The target was glutathione S-transferase from Pseudomonadota.

Target sequence: MLRIWGRLSSINVQKVVWCARELHLDHERIDIGNQKGELDTEAYVRLNPNRLIPVIEDFRDTDVAGEPFVLWESNAIVRYLCARYGEDTLWPSDVKARASADRWMDWQTTTFSPAMVQAFLQLVRTPADKRDEAVIEKSCERTEPLAKMLDDALEGREFIGGDRFTMADVSLACAAHRWMGMPKAHTARPNLERWLAAMRARPAATGILELPLK

Starting sequence of the 63-residue minibinder: MYSPVEERALSIFRKAAARKLASGKISAKQKEEDDDWFLDDMQELREQHASPDILLKAEGGAK

Backbone model:
Amino acid sequence: MLRIWGRLSSINVQKVVWCARELHLDHERIDIGNQKGELDTEAYVRLNPNRLIPVIEDFRDTDVAGEPFVLWESNAIVRYLCARYGEDTLWPSDVKARASADRWMDWQTTTFSPAMVQAFLQLVRTPADKRDEAVIEKSCERTEPLAKMLDDALEGREFIGGDRFTMADVSLACAAHRWMGMPKAHTARPNLERWLAAMRARPAATGILELPLK
Amino acid sequence: MYSPVEERALSIFRKAAARKLASGKISAKQKEEDDDWFLDDMQELREQHASPDILLKAEGGAK
């Protein structure tokens, strides 16, 4: 049994839940991070000292004391689940293919999502009369070349790694779902649009990549 | 524990919110909701490995 801590509206939690479904892993999700103070308890801080979501507890992989394996950082969790349970499927066994998946996942965390988050906060979480258009413009200016980079990389490819669905598609699609779901005019990105539609159509993505942004 | 940039963002926001309450632009209940909203935004920035530097101009600029 795999326990996943976090509200499903978080794109980082979505990565983990979607990954678990793709791997056919029985899991339970504890719905926290919606209310003030939930991540500040002593019990939660022992699970994740950063006070962030998601966190997993993997009861299929206990230590000698019978304690579950505890892990935080959503991309680290996705890598762990794929390596442990997705041998030569979501986890590329070829070193170069794996390194390529790795770099896309790192790029998602270090570059793609940080660029768009301010536009997301303004367009999705800020009432129209309180929005700062300069913040939106700057965040979008940072993100558009990155979205183009992803669109270019997807040209002629069913998945980001080529002809096989991998852990990199999970992380990238959750971020792309946020970007493409923002209520604004979007530059046409036909490869990105095609790929994201295919990711949304996967049975394991049902109820995840359909969620409105929150 | 907030970074120095995060502490500055909080300070600017709290000063602006206090002025709005004192001038009657918002109720005490609205200020509490705005405070929670700002902290939720700070949480999201941390989750996405982003700095609140741009957010300072949107929330803490008070203009």
């Amino acid at each position: 049994m795999l326990r996943i801590w976090g509200r499903l509206s978080s794109i980082n939690v979505q990565k983990v839940v979607w990954c678990a479904r793709e791997l056919h892993l029985d899991h339970e999700r504890i719905d926290i991070g919606n209310q003030k103070g939930e991540l500040d308890t002593e019990a939660y801080v022992r699970l994740n000292p950063n006070r962030l979501i998601p966190v997993i507890e993997d009861f299929r992989d206990t230590d000698v004391a019978g304690e579950p394996f505890v892990l935080w950082e959503s991309n680290a969790i996705v890598r762990y689940l794929c390596a442990r349970y997705g041998e030569d499927t979501l986890w590329p066994s070829d070193v170069k293919a794996r390194a390529s998946a790795d770099r896309w996942m790192d790029w998602q965390t270090t570059t793609f999502s940080p660029a768009m988050v301010q536009a997301f906060l303004q367009l999705v979480r800020t009432p129209a009369d309180k929005r700062d258009e300069a913040v939106i413009e700057k965040s979008c200016e940072r993100t558009e070349p990155l979205a183009k980079m992803l669109d270019d990389a997807l040209e002629g490819r069913e998945f980001i790694g080529g002809d096989r669905f991998t852990m990199a598609d999970v992380s990238l699609a959750c971020a792309a779902h946020r970007w493409m779901g923002m209520p604004k005019a979007h530059t046409a990105r036909p490869n990105l649009e095609r790929w994201l539609a295919a990711m949304r159509a996967r049975p394991a993505a049902t109820g995840i990549l359909e969620l409105p942004l929150k | 524990m907030y970074s120095p940039v995060e502490e500055r963002a909080l300070s600017i926001f709290r000063k602006a919110a206090a002025r709005k309450l004192a001038s009657g632009k918002i109720s005490a209940k609205q200020k509490e909701e705005d405070d929670d909203w700002f902290l939720d935004d700070m949480q999201e920035l941390r989750e996405q490995h982003a700095s609140p530097d741009i957010l300072l101009k949107a929330e803490g600029g008070a203009k």

All structures and outcomes were computed rather than measured, with each variant judged by a model's score for its interface.

## Step 1: Q48M

The mutation Q48M, in the binder's second helix, was far inferior to the starting design by the score. Q48 had rested against target I11 and V117, and with methionine there the binder could not be placed reliably. Although those neighbours are hydrophobic, the site may need glutamine's polar amide. The starting design remained the parent.

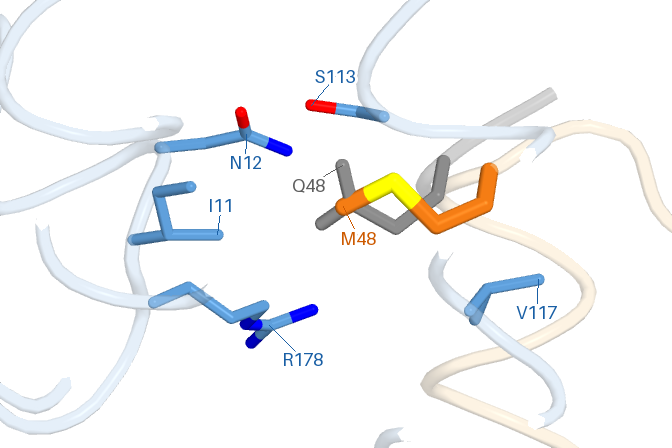
Q48M near target I11, V117 and R178, with the old side chain in gray, the new one in orange and target residues in blue. In every panel, a dashed line is a polar contact in that particular model; the text counts only contacts that most of the models share.

## Step 2: D40Q, E44R, Q48L and L55S

Combining D40Q, E44R and Q48L in helix 2 with L55S in helix 3 gave a far inferior score, and the parent was kept. Binder E44 had formed salt bridges with target R7, R125 and R178, so an arginine there would probably be repelled. The variant had no dependable binding mode, however, and the other mutations may have shared the blame.

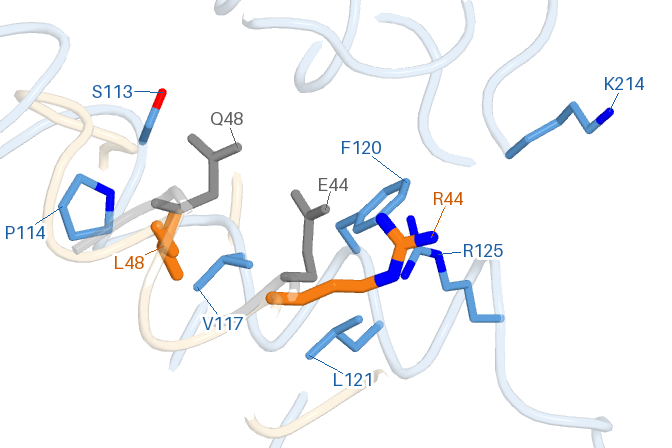
E44R and Q48L overlaid on the parent's pose, near target V117, F120, L121 and R125.

## Step 3: L45R

By the score, L45R in helix 2 was far inferior, and it was dropped. The leucine had lain against target V117 and L121, whereas the variant's position on the target was uncertain. A charged group is costly to strip of water, and this hydrophobic patch presumably offered nothing in return.

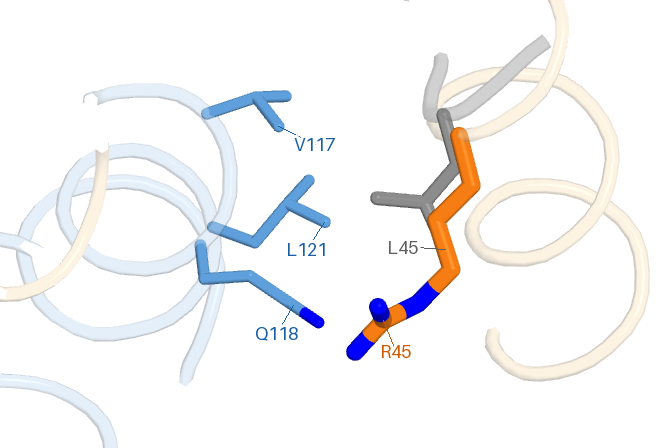
L45R overlaid on the parent's pose, beside target V117, Q118 and L121.

## Step 4: D41A and K57I

The pair D41A, in helix 2, and K57I, in helix 3, proved superior by the score and became the parent. Alanine kept the aspartate's contact with target L121, while neither residue at binder position 57 steadily engaged the target. Binder W37 exchanged its packing against target P127 and K130 for a hydrogen bond to T126. Removing a charge beside a leucine may have helped, but the two mutations were not separated.

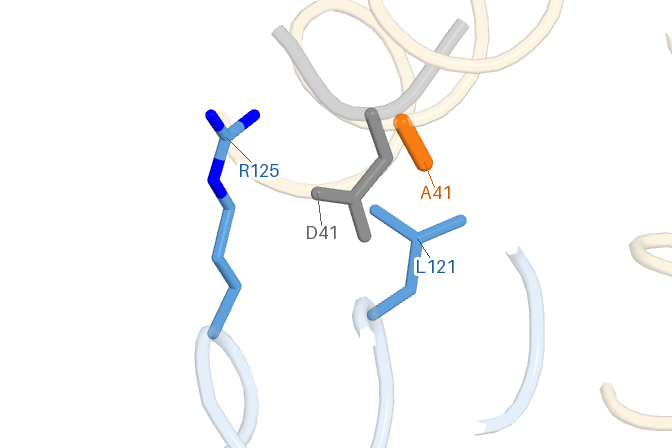
D41A beside target L121 and R125.

## Step 5: E33N, D36L, E44F and E47R

A variant carrying E33N, D36L, E44F and E47R, all in helix 2, scored as far inferior and was discarded. In the parent, binder D36 had paired with target K36, E44 with target R125 and R178, and E47 with target R7. No reliable complex emerged, plausibly because the helix had lost so much of the negative charge that complemented this basic surface.

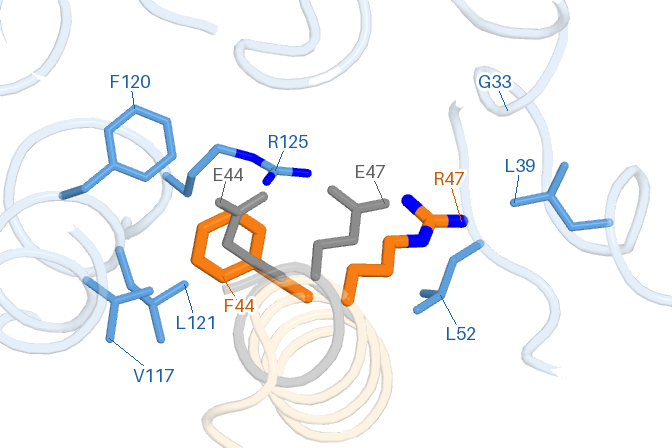
E44F and E47R near target L52, F120, L121 and R125.

## Step 6: E44D, E47T, Q48M and L55G

With E44D, E47T, Q48M and L55G, the score was far inferior, so the parent stood. The binder's placement was too uncertain to assign new contacts. Aspartate kept the charge at binder position 44 but may have been too short to reach the target's arginines. That remained conjecture, since Q48M had been very damaging alone.

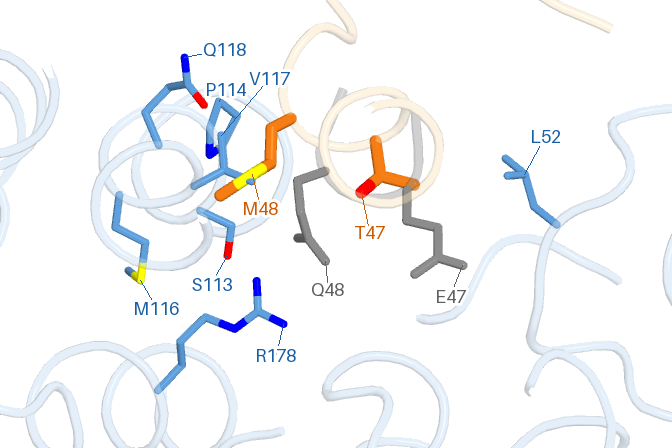
Q48M and E47T overlaid on the parent's pose, near target L52, V117 and R178.

## Step 7: G60H

G60H, in helix 3, was far superior by the score and was carried forward. The glycine had made no lasting contact, whereas histidine lay against D132 in a target loop and hydrogen-bonded to it. Binder I57 also replaced I54 against target Q118, and binder R46 lost a hydrogen bond to the backbone of target N50. The gain probably came from the new hold on the loop, perhaps aided by a steadier helix once the glycine was gone.

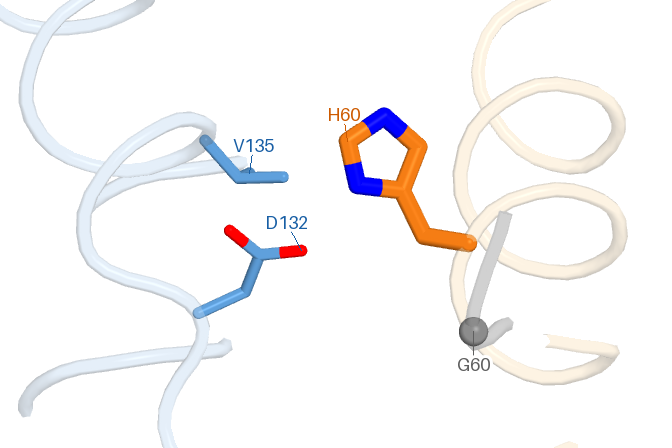
G60H beside target D132 and V135.

## Step 8: D36G, R46K, E47D and D53T

Together, D36G, R46K, E47D and D53T were far inferior by the score, and none was retained. Binder position 36 lost its salt bridge to target K36, and binder Q48 lost contact with target I11. Yet the new K46 still met target L52, D47 kept the backbone hydrogen bond to target N12, and T53 gained hydrogen bonds to target Q118. These contacts did not readily explain so large a fall, though glycine may have destabilized helix 2.

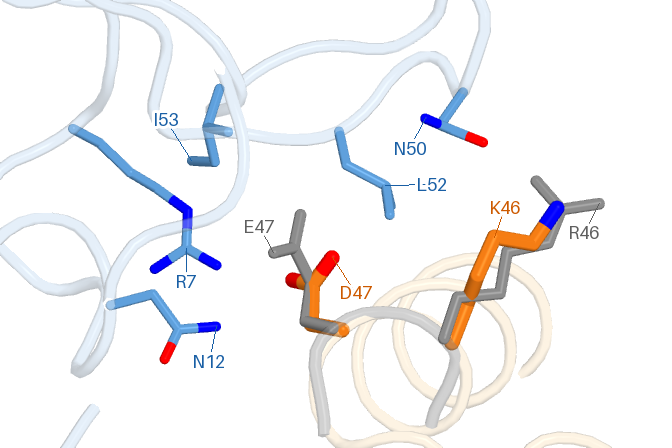
E47D and R46K near target R7, N12, N50 and L52.

## Step 9: G61Y

The score rated G61Y, in helix 3, superior, making this variant the parent. Where glycine had no stable contact, tyrosine settled against target K130, and binder D34 and W37 gained packing against the same lysine. Aromatic rings suit lysine's long hydrocarbon stem. This cluster apparently outweighed the loss of a hydrogen bond from binder W37 to the backbone of target R125, and of packing between binder A50 and target P114.

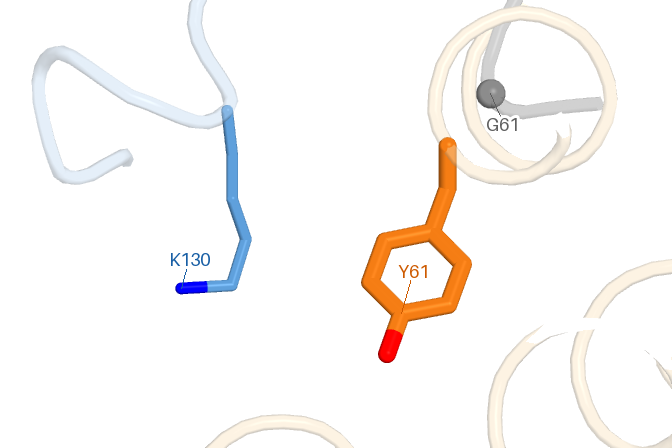
G61Y beside target K130.

## Step 10: E47R

Made alone, E47R was inferior by the score and was rejected. The glutamate had formed a salt bridge with target R7 and a backbone hydrogen bond to target N12. Arginine instead brought positive charge close to target R7 and R125, making repulsion the likely cause. Binder Q43 also lost its hydrogen bond to the backbone of target R51.

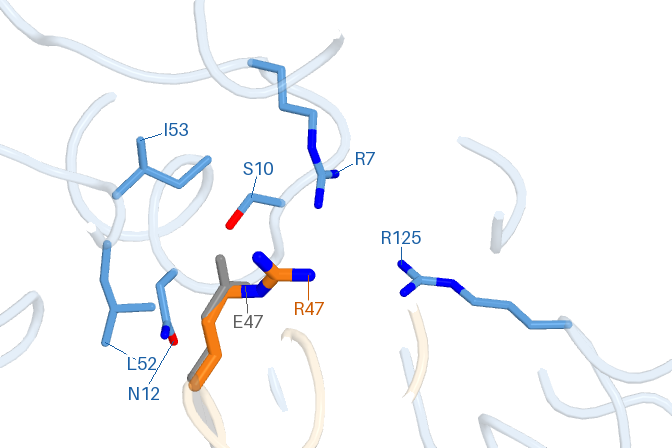
E47R near target R7, N12 and R125.

## Step 11: D40E and L45M

D40E and L45M, both in helix 2, gave a far inferior score and left the parent in place. Binder D40 had formed a salt bridge with target R125, which the longer glutamate only grazed. Methionine kept the leucine's contacts with target V117 and L121 and added Q118. Although some contacts appeared elsewhere, binder D34 and W37 lost their packing against target K130, and H60 its hydrogen bond to the backbone of target R131. Either longer side chain may have shifted the binder against that loop.

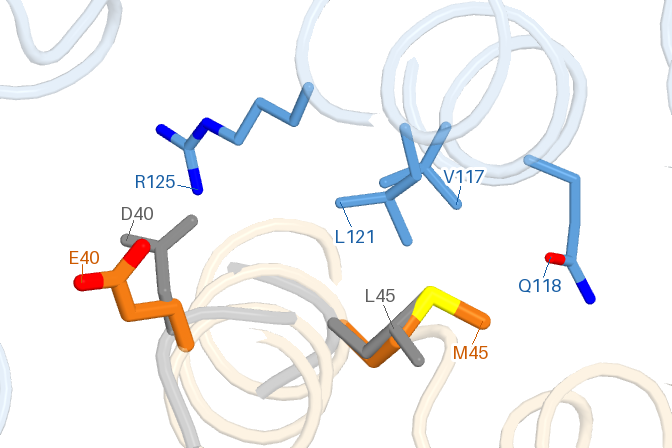
L45M and D40E near target V117, Q118, L121 and R125.

## Step 12: D40N, Q43M, E47A and D53G

The set D40N, Q43M, E47A and D53G was superior by the score and was adopted as the parent. Binder N40 held target R125 through a hydrogen bond in place of a salt bridge. M43 gave up the hydrogen bond to target R51, and A47 the bonds to target R7 and N12. Binder G53 kept a backbone hydrogen bond to target Q118, while I57 left that residue and L56 reached target V135. With so many polar contacts lost, the improvement had no evident explanation.

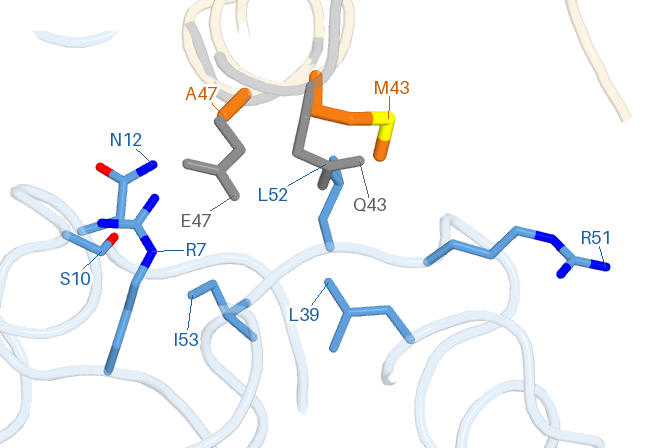
E47A and Q43M near target R7, N12, R51 and L52.

## Step 13: D36Y

D36Y, in helix 2, was comparable to the parent by the score and was not kept. The salt bridge to target K36 gave way to a hydrogen bond with the backbone of target N34. Either the exchange was even or neither contact mattered much.

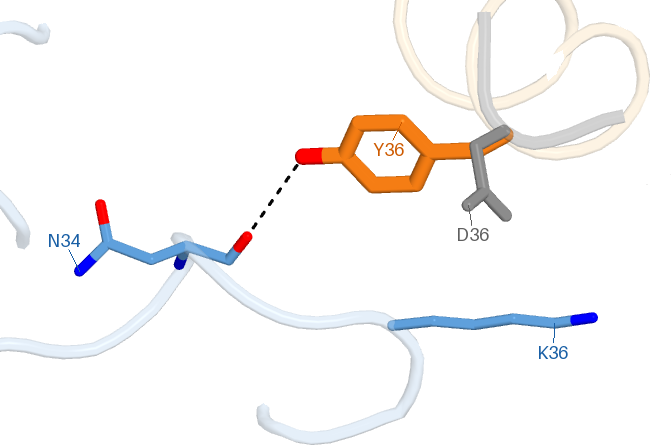
D36Y beside target N34 and K36.

## Step 14: L39Y, E44G, L45T and R46K

Introducing L39Y, E44G, L45T and R46K into helix 2 produced a far inferior score, and the parent was retained. The variant found no convincing position on the target. Glycine removed the side chain that had lain against target F120 and L121 and bridged R125 and R178, while threonine offered less hydrophobic surface to target V117 and L121. Both also favor helices less than the residues they replaced, though neither mutation was tested alone.

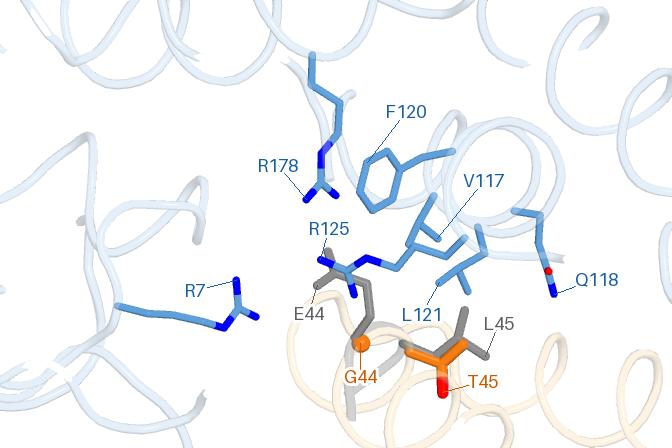
E44G and L45T overlaid on the parent's pose, near target V117, L121, R125 and R178.

## Step 15: A50I

A50I, at the start of helix 3, was inferior by the score and was set aside. Alanine had only brushed target P114 and V117, whereas isoleucine made fuller contact with both. Binder E44 also gained contact with target V117, and H60 with target R131. The added contacts did not explain the decline, although a bulky, branched side chain may have strained the local fit.

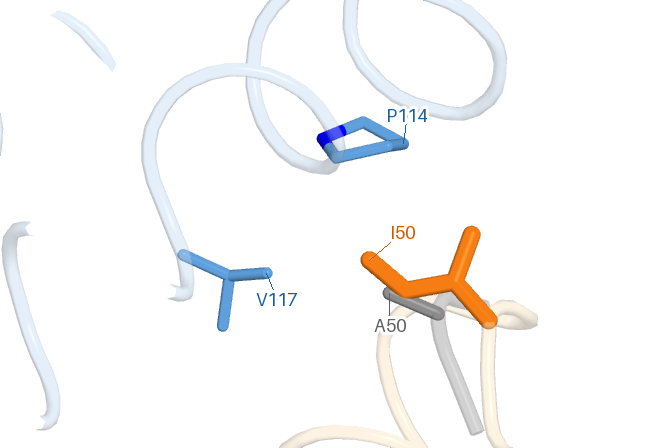
A50I beside target P114 and V117.

## Step 16: D36V

The score was essentially unchanged by D36V, and the parent stayed. Valine lost the salt bridge to target K36 and found no steady partner, while binder H60 gained a hydrogen bond to target D132. Taken with D36Y, this suggested that the bridge was dispensable.

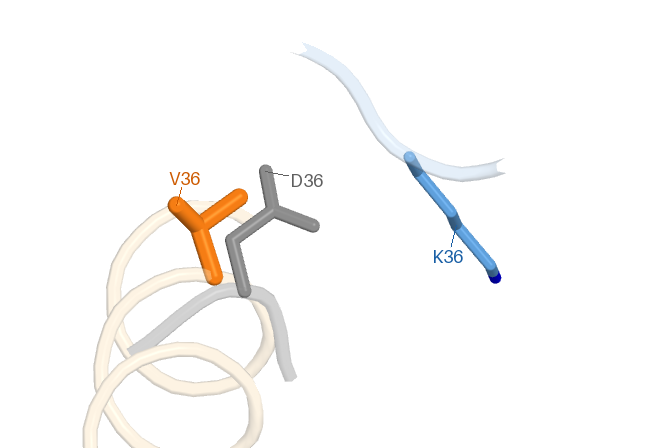
D36V beside target K36.

## Step 17: A47E

The reversion A47E scored about level with the parent and was not adopted. Glutamate restored the salt bridge to target R7 and the backbone hydrogen bond to target N12, perhaps only repaying the cost of shedding its water. The gain in step 12 therefore probably arose among the other three mutations.

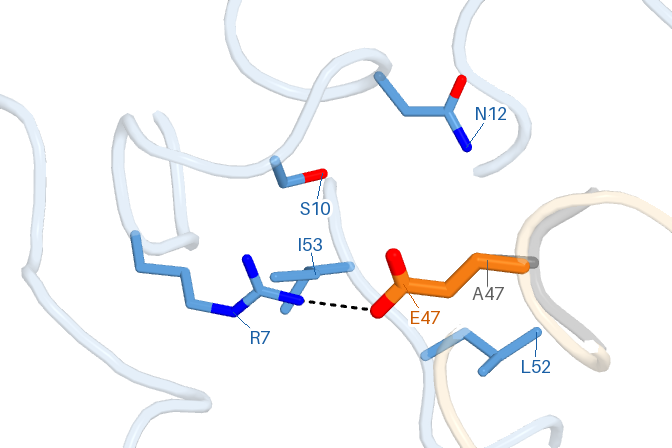
A47E near target R7, N12 and L52.

## The final design and the target's preferences

The best design came from step 12 and carried D40N, D41A, Q43M, E47A, D53G, K57I, G60H and G61Y. It was far superior to the start by the score, and its interface was predicted with confidence.

Final sequence: MYSPVEERALSIFRKAAARKLASGKISAKQKEEDDDWFLNAMMELRAQHASPGILLIAEHYAK

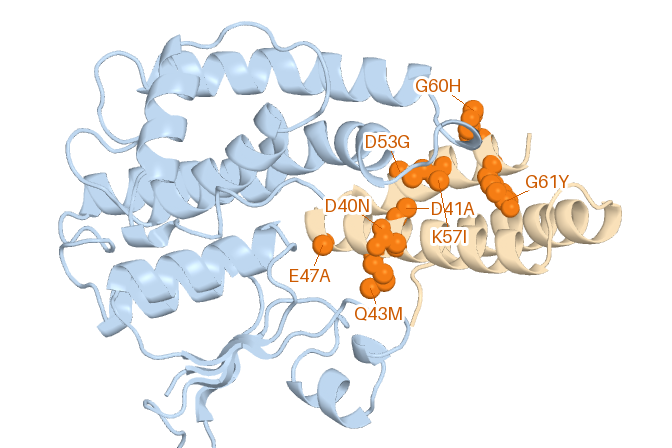
The whole final complex, with the target in pale blue, the binder in pale orange and side chains that differ from the start as orange spheres.

In the binder's second helix, the predictions favored leucine at 45 against target V117 and L121, glutamine at 48 beside target V117, and glutamate at 44 paired with target R125 and R178. Every variant altered at these positions was far inferior, although E44 was only ever changed alongside other residues. They also favored a hold on target residues 126 to 132, where histidine at binder position 60 met D132 and tyrosine at 61 joined binder D34 and W37 around K130. These two ring-bearing replacements for glycine were the only individually demonstrated gains.

Not every salt bridge mattered to predicted binding, since binder position 36 tolerated tyrosine or valine, and position 47 did about equally well with alanine or glutamate. The predictions disfavored arginine at 45, against the hydrophobic patch, or at 47, near the target's own arginines, as well as methionine at 48, isoleucine at 50, and lengthening the side chains at 40 and 45 together.